The target is a protein from the SAR86 cluster of marine bacteria that contains a C-type lysozyme inhibitor domain. Its site is a surface of β-strands and adjoining loops, with hydrophobic side chains set among polar and acidic ones.

Target sequence: MKIKLLTLMVSTPFFINATEIICAGQGNQGELIAIELNYFEAKKEVQIDDMLYPIQIDNKFAIAWSNTADGVDFVNILSKINGSLQVIMNDEEGNQNLRASLQCVEAKKALF

The starting design is a helical minibinder of 73 residues: SELAEQIKKARSTLDSGDKRGARLIIIIILSILEAFPIYVSEEDREELKELIEEAFDNPESREKYIEALEEAQ

A model of the two together, with the target as the first chain:
Amino acid sequence: MKIKLLTLMVSTPFFINATEIICAGQGNQGELIAIELNYFEAKKEVQIDDMLYPIQIDNKFAIAWSNTADGVDFVNILSKINGSLQVIMNDEEGNQNLRASLQCVEAKKALF
Amino acid sequence: SELAEQIKKARSTLDSGDKRGARLIIIIILSILEAFPIYVSEEDREELKELIEEAFDNPESREKYIEALEEAQ
Repeated sequence: MKIKLLTLMVSTPFFINATEIICAGQGNQGELIAIELNYFEAKKEVQIDDMLYPIQIDNKFAIAWSNTADGVDFVNILSKINGSLQVIMNDEEGNQNLRASLQCVEAKKALF
Repeated sequence: SELAEQIKKARSTLDSGDKRGARLIIIIILSILEAFPIYVSEEDREELKELIEEAFDNPESREKYIEALEEAQ
């Protein structure tokens, strides 16, 4: 039953394509950081590992989203212009510190 | 616009008592305005200024963010 008509409609998700993006660079302590993310343009979401984050700004210049890890808030700005991903750490008083500055490419274009 | 929607979200978040959440949204807006040439209406700039003054307790942070907003034209 589940495989007939419903399977055809369910097996073709409306937003099936994600842009796979690979980012690499250094954190604020000089450590090497590499991140794989999936950009779901239609859903306005980014996926990092098994976590989905709603995109708060998605325009011709950038996508931006926030997250919290270990009680620390982060703002993430991925430039569509130059491929930079800036990860900004924010404290409760509103002070910003750059956590990481990474360079990103679309995965299918990352063959050197 | 997406910025106008985020400004409204920052206002409603702040008015609900979630200052931390409101500060995050404001920081995203200001970071985008600093990096990219995006038009912001006079009305939205005024509201952003009020949001900064209400959401941030540190006077140095308020001054820094208001200056960044004034330079973002």

All structures and binding effects described here are computed, not measured.

At the outset, the binder's second helix lays Leu24, Ile27, Ile28 and Ile32 against the strands, while its Arg20 forms a salt bridge with target Asp73. Binder loop residues Phe36, Pro37 and Ile38 gather around target Phe61. Each step modifies the best design so far, called the parent, and is judged against it.

The first step is p.Phe36Asn, and the predicted verdict is strongly detrimental. The parent's phenyl ring rests on target Phe61, Ala62 and Ser79, whereas the variant cannot be placed reliably on the target. In this parent, a small polar amide apparently cannot stand in for that hydrophobic packing. The substitution is set aside.

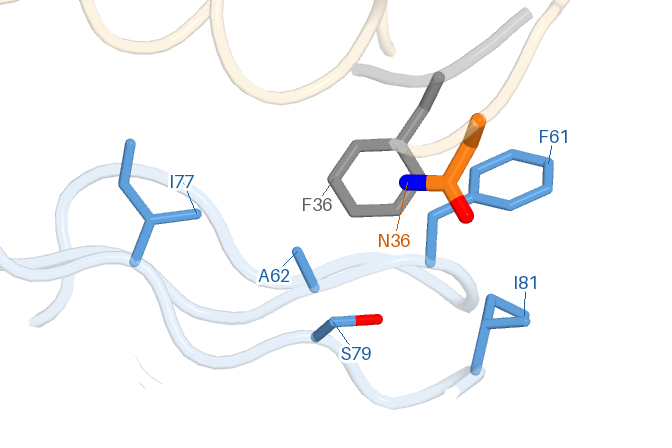
The p.Phe36Asn substitution beside target Phe61, Ala62, Ile77, Ser79 and Ile81, with the old side chain gray, the new one orange and target residues blue. The close-ups each come from a single predicted structure, whose polar contacts are dashed; a bond that most other predictions lack is treated as absent in the text.

The p.Ser41Asp substitution is predicted to be roughly neutral with respect to affinity. Neither side chain makes a lasting contact with the target from this loop position, which probably explains why the added charge matters little. The parent stands.

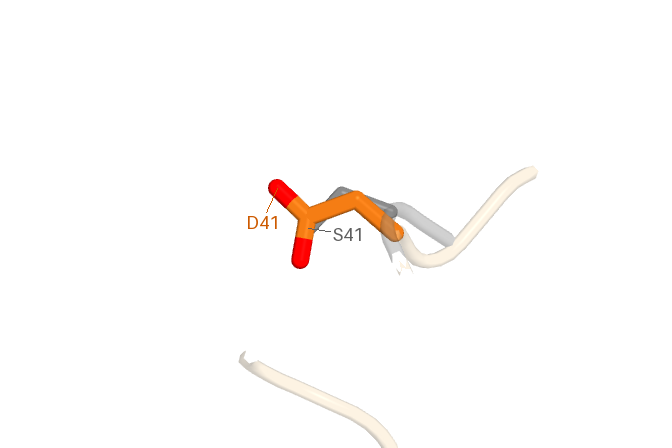
The p.Ser41Asp substitution, with no target residue near enough to draw.

Under p.Ser61Leu, modelled binding is improved. Serine in the fourth helix hydrogen-bonds to the backbone of target Glu93; leucine instead lies along Glu93, Gly94 and Asn95. Even a polar turn offers carbon surface, and covering it may be worth more than the one hydrogen bond. Among other shifts, binder Ser31 gains a hydrogen bond to target Gln96. Leu61 is carried forward.

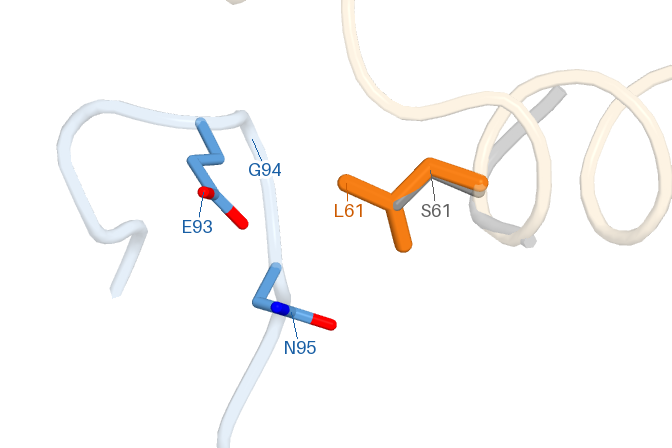
The p.Ser61Leu substitution beside target Glu93, Gly94 and Asn95.

The net result of p.Ser31His is better predicted binding. Histidine, in the second helix, keeps the hydrogen bond to target Gln96 and also reaches Ile77 and Ile88. Its ring seems suited to this boundary, offering nitrogen to the amide and a flat surface to the aliphatic side chains. His31 joins the parent.

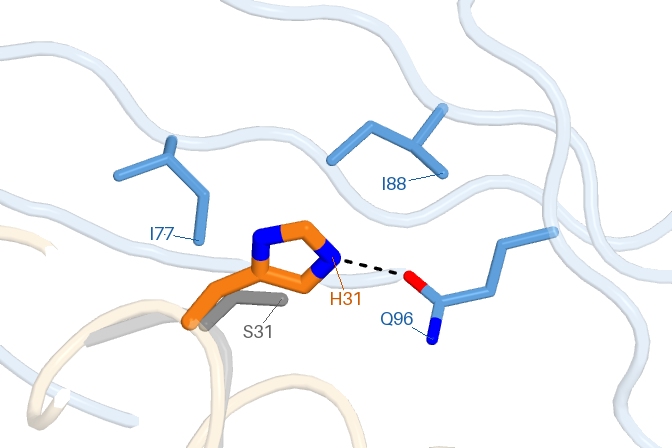
The p.Ser31His substitution with target Ile77, Ile88 and Gln96.

Should p.Lys8Glu be made, recognition of the target is expected to deteriorate sharply. Neither residue at this first-helix position steadily touches the target, although binder Glu2 loses its contacts with target Ile57 and Asp58. Charge reversal might disturb the helix or repel the acidic target, but the contacts do not explain so large an effect. Lys8 stays.

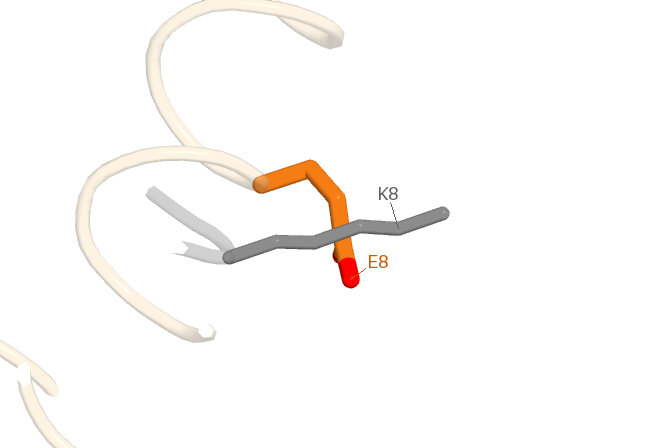
The p.Lys8Glu substitution, with no target residue within drawing distance.

For p.Ile32Val, the computed verdict is detrimental. Isoleucine in the second helix spans target Ile57 and Ile77, while valine, one carbon smaller, retains only Ile57. The shorter side chain probably leaves this hydrophobic patch underfilled, and the parent keeps Ile32.

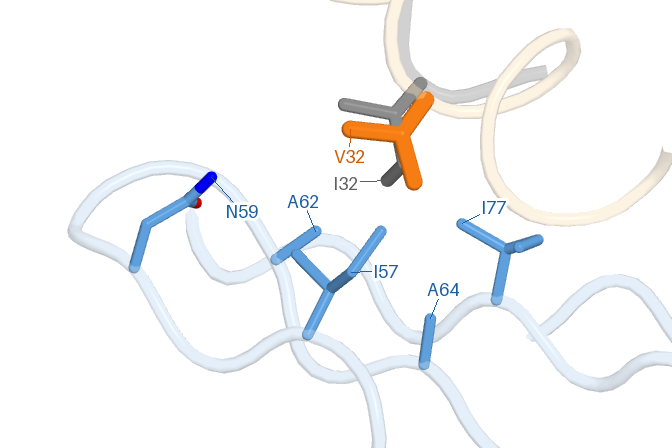
The p.Ile32Val substitution among target Ile57, Asn59, Ala62, Ala64 and Ile77.

The p.Arg23Thr substitution greatly reduces predicted affinity. Arginine extends from the second helix to hydrogen-bond with the backbone of target Glu92; with threonine, no dependable bound arrangement emerges. Threonine is presumably too short to bridge the gap, and its β-branching is also less favorable in a helix. Arg23 is retained.

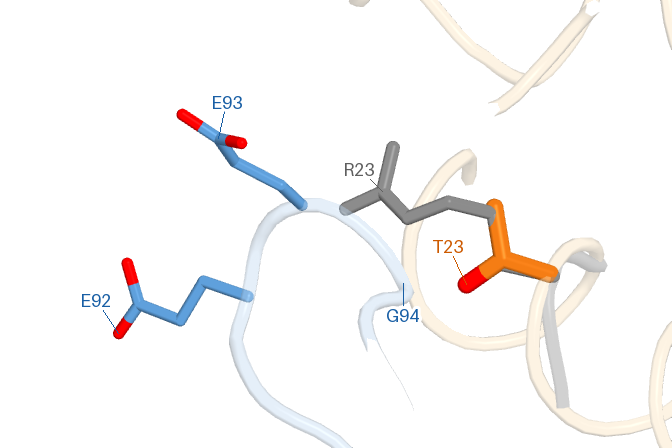
The p.Arg23Thr variant overlaid on the parent's pose, with target Glu92, Glu93 and Gly94.

Under p.Leu3Met, computed binding is impaired. Leucine in the N-terminal loop only grazes target Ile57, and methionine does little more with Ile57 and Asn59. Binder Glu2 again loses its hold on target Ile57 and Asp58, so the cost may be indirect, though the contacts leave the cause uncertain. The parent is unchanged.

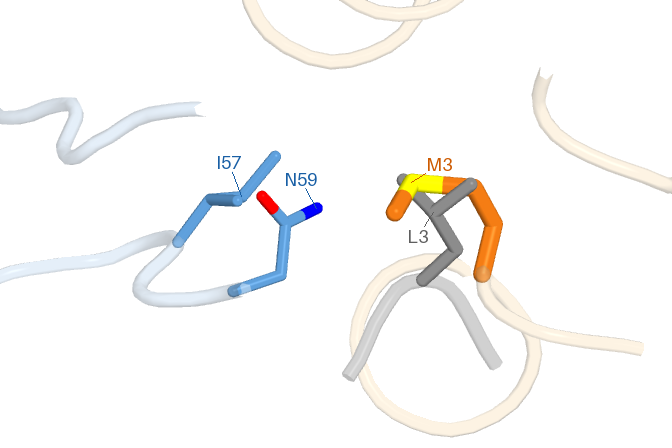
The p.Leu3Met substitution near target Ile57 and Asn59.

On balance, p.Tyr65Leu gives poorer predicted binding. From the fourth helix, tyrosine hydrogen-bonds to target Gln96 and the backbone of Gly94. Leucine makes neither bond and merely brushes Gln96, while binder Leu61 loses its packing against target Glu93 and Asn95. The position appears to need a long side chain with a polar tip, and Tyr65 remains.

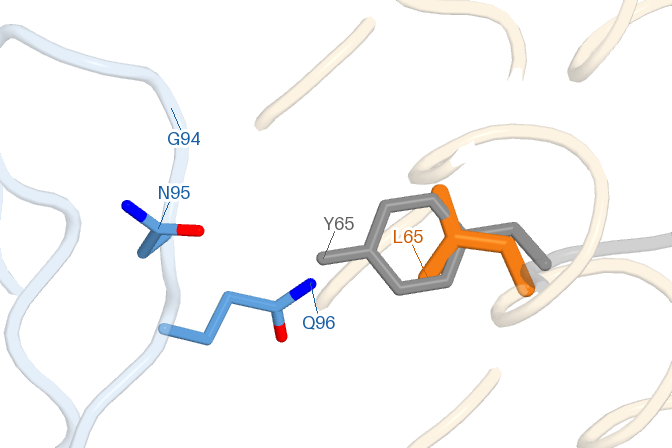
The p.Tyr65Leu substitution beside target Gly94, Asn95 and Gln96.

Should p.Leu3Ile, p.Arg20Gln, p.Ile38Glu and p.Phe56Glu be made together, recognition is predicted to deteriorate severely. In the parent, Leu3 skims target Ile57, Arg20 engages target Asp73 and the Gly71 backbone, and loop residues Ile38 and Phe56 rest on target Phe61 and Gly94, respectively. The variant has no well-defined placement. Losing a salt bridge while bringing two carboxylates to an acidic target is a plausible cause, but no single substitution can be blamed. None is kept.

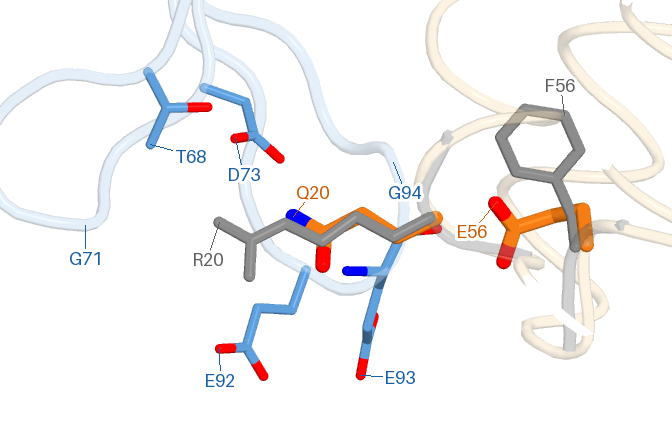
The p.Arg20Gln and p.Phe56Glu substitutions overlaid on the parent's pose, with target Thr68, Gly71, Asp73, Glu92, Glu93 and Gly94.

The p.Arg20Tyr variant is computed to be strongly detrimental to binding. Tyrosine at this second-helix position hydrogen-bonds to target Asp73 and lies against Asp73 and Glu92, but the salt bridge and the bond to the Gly71 backbone are gone. This acidic corner seems to favor a positive charge over neutral contact. The parent keeps Arg20.

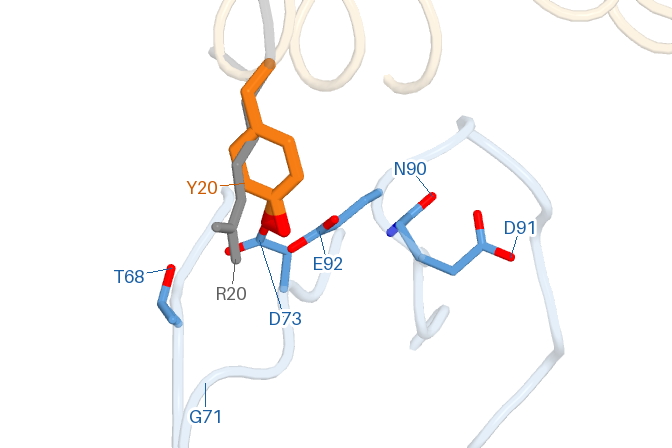
The p.Arg20Tyr substitution with target Thr68, Gly71, Asp73, Asn90, Asp91 and Glu92.

The p.Phe56Leu substitution enhances predicted affinity. The loop phenylalanine sits against target Gly94, whereas leucine makes only glancing contact with Glu93 and Gly94. The gains lie elsewhere: binder Arg20 hydrogen-bonds to target Thr68, and binder Arg23 and Ile27 meet target Gly94 and Asn90, respectively. Removing bulk may let the second helix settle more closely. Leu56 is carried forward.

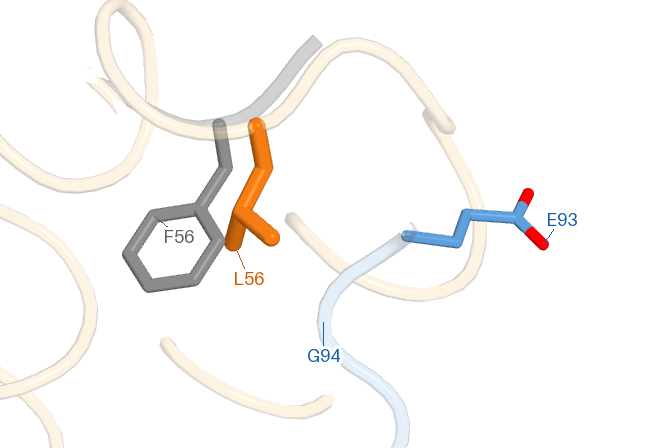
The p.Phe56Leu substitution near target Glu93 and Gly94.

Under p.Gln6Asp, p.Ser12Lys, p.Leu24Ile and p.Phe36Asn together, modelled binding is improved. In the first helix, Asp6 gives up glutamine's contacts with target Gln56, stays against Ile57 and hydrogen-bonds to Asn59; binder position 12 has no stable contact before or after. In the second helix, Ile24 keeps target Asp73 and exchanges Asn90 for Ser66 and Val75. Binder Asn36 retains only target Phe61 of the ring's former partners.

Binder Glu2 leaves target Ile57 and Asp58 for a salt bridge with Lys60, and both it and binder Leu3 now lean on target Phe61. That extra cover may explain why Asn36, so costly in the first step, is tolerated here, although the individual contributions cannot be separated. All four substitutions enter the parent.

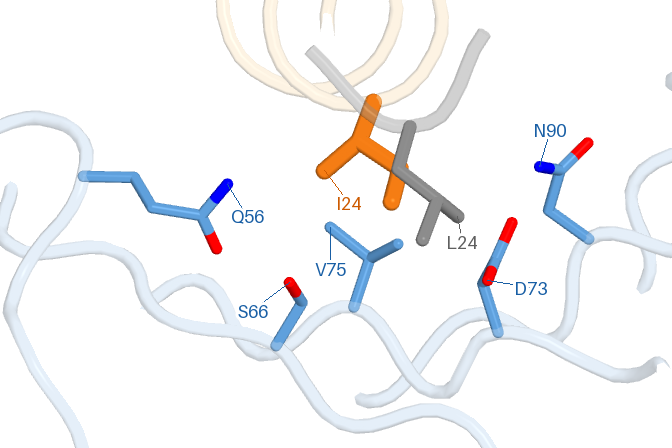
The p.Leu24Ile substitution among target Gln56, Ser66, Asp73, Val75 and Asn90.

The upshot of p.Tyr65Phe is poorer predicted binding. Without the hydroxyl, the hydrogen bonds to target Gly94 and Gln96 disappear, and the ring scarcely reaches Gln96. Binder Arg23 also loses its bonds to the backbone of target Asp91 and Glu92, suggesting that the hydroxyl helps align the binder with this whole turn. The substitution is dropped.

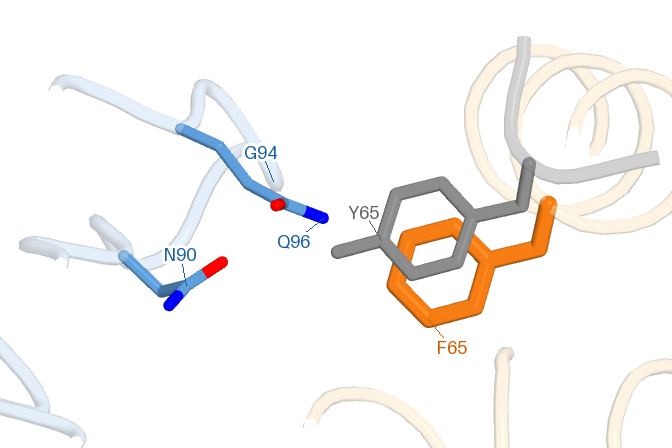
The p.Tyr65Phe substitution beside target Asn90, Gly94 and Gln96.

Should p.Ile29Leu be made, recognition is expected to continue essentially unaltered. Isoleucine at this second-helix position just brushes target Ile57, and leucine has no persistent contact, so there is probably little to gain or lose. The parent retains Ile29.

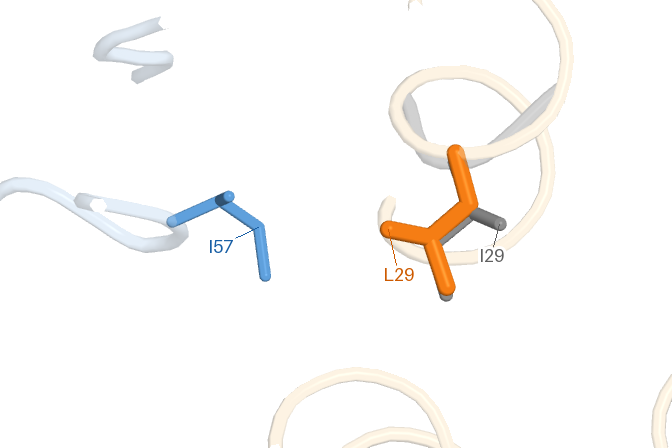
The p.Ile29Leu substitution near target Ile57.

For p.Tyr65Gln, the predicted verdict is detrimental. Glutamine can form hydrogen bonds, yet it reproduces neither of tyrosine's and only grazes target Gln96. Binder Arg23 again loses the backbone of target Asp91 and Glu92. Polarity appears insufficient without the reach and rigidity of the ring, and Tyr65 stays.

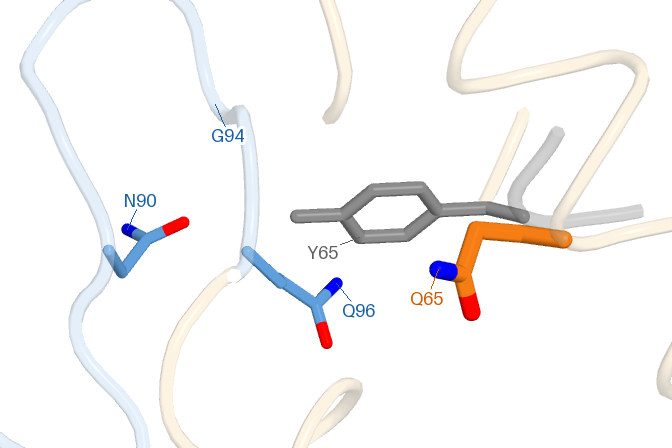
The p.Tyr65Gln substitution with target Asn90, Gly94 and Gln96.

The best design overall carries p.Gln6Asp, p.Ser12Lys, p.Leu24Ile, p.Ser31His, p.Phe36Asn, p.Phe56Leu and p.Ser61Leu. It is predicted to bind far better than the starting design, through a confidently modelled interface.

Final sequence: SELAEDIKKARKTLDSGDKRGARIIIIIILHILEANPIYVSEEDREELKELIEEALDNPELREKYIEALEEAQ

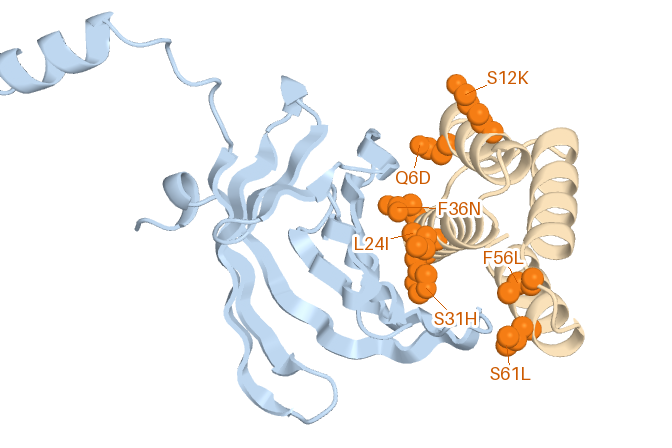
The whole final complex, with the target pale blue, the binder pale orange and side chains that differ from the start as orange spheres.

The predictions favor a binder with a hydrophobic helix face and well-placed polar anchors. Binder Ile24, Ile27, Ile28 and Ile32 cover the site, and His31 combines packing on target Ile77 and Ile88 with a hydrogen bond to Gln96. Long, positive side chains suit binder positions 20 and 23, where arginines reach target Asp73 and the backbone of Asp91 and Glu92. Around target Gly94, the preferred binder residues are tyrosine at 65 and leucine at 56 and 61. Target Phe61 stays covered, in the final design by binder Glu2, Leu3, Asn36 and Ile38.

The predictions disfavor neutralizing either arginine, shortening Ile32, taking the hydroxyl or ring from Tyr65, and placing glutamate at binder position 8 or methionine at 3. They also caution against giving up binder Phe36 on its own, since asparagine there fares well only in the company of other substitutions.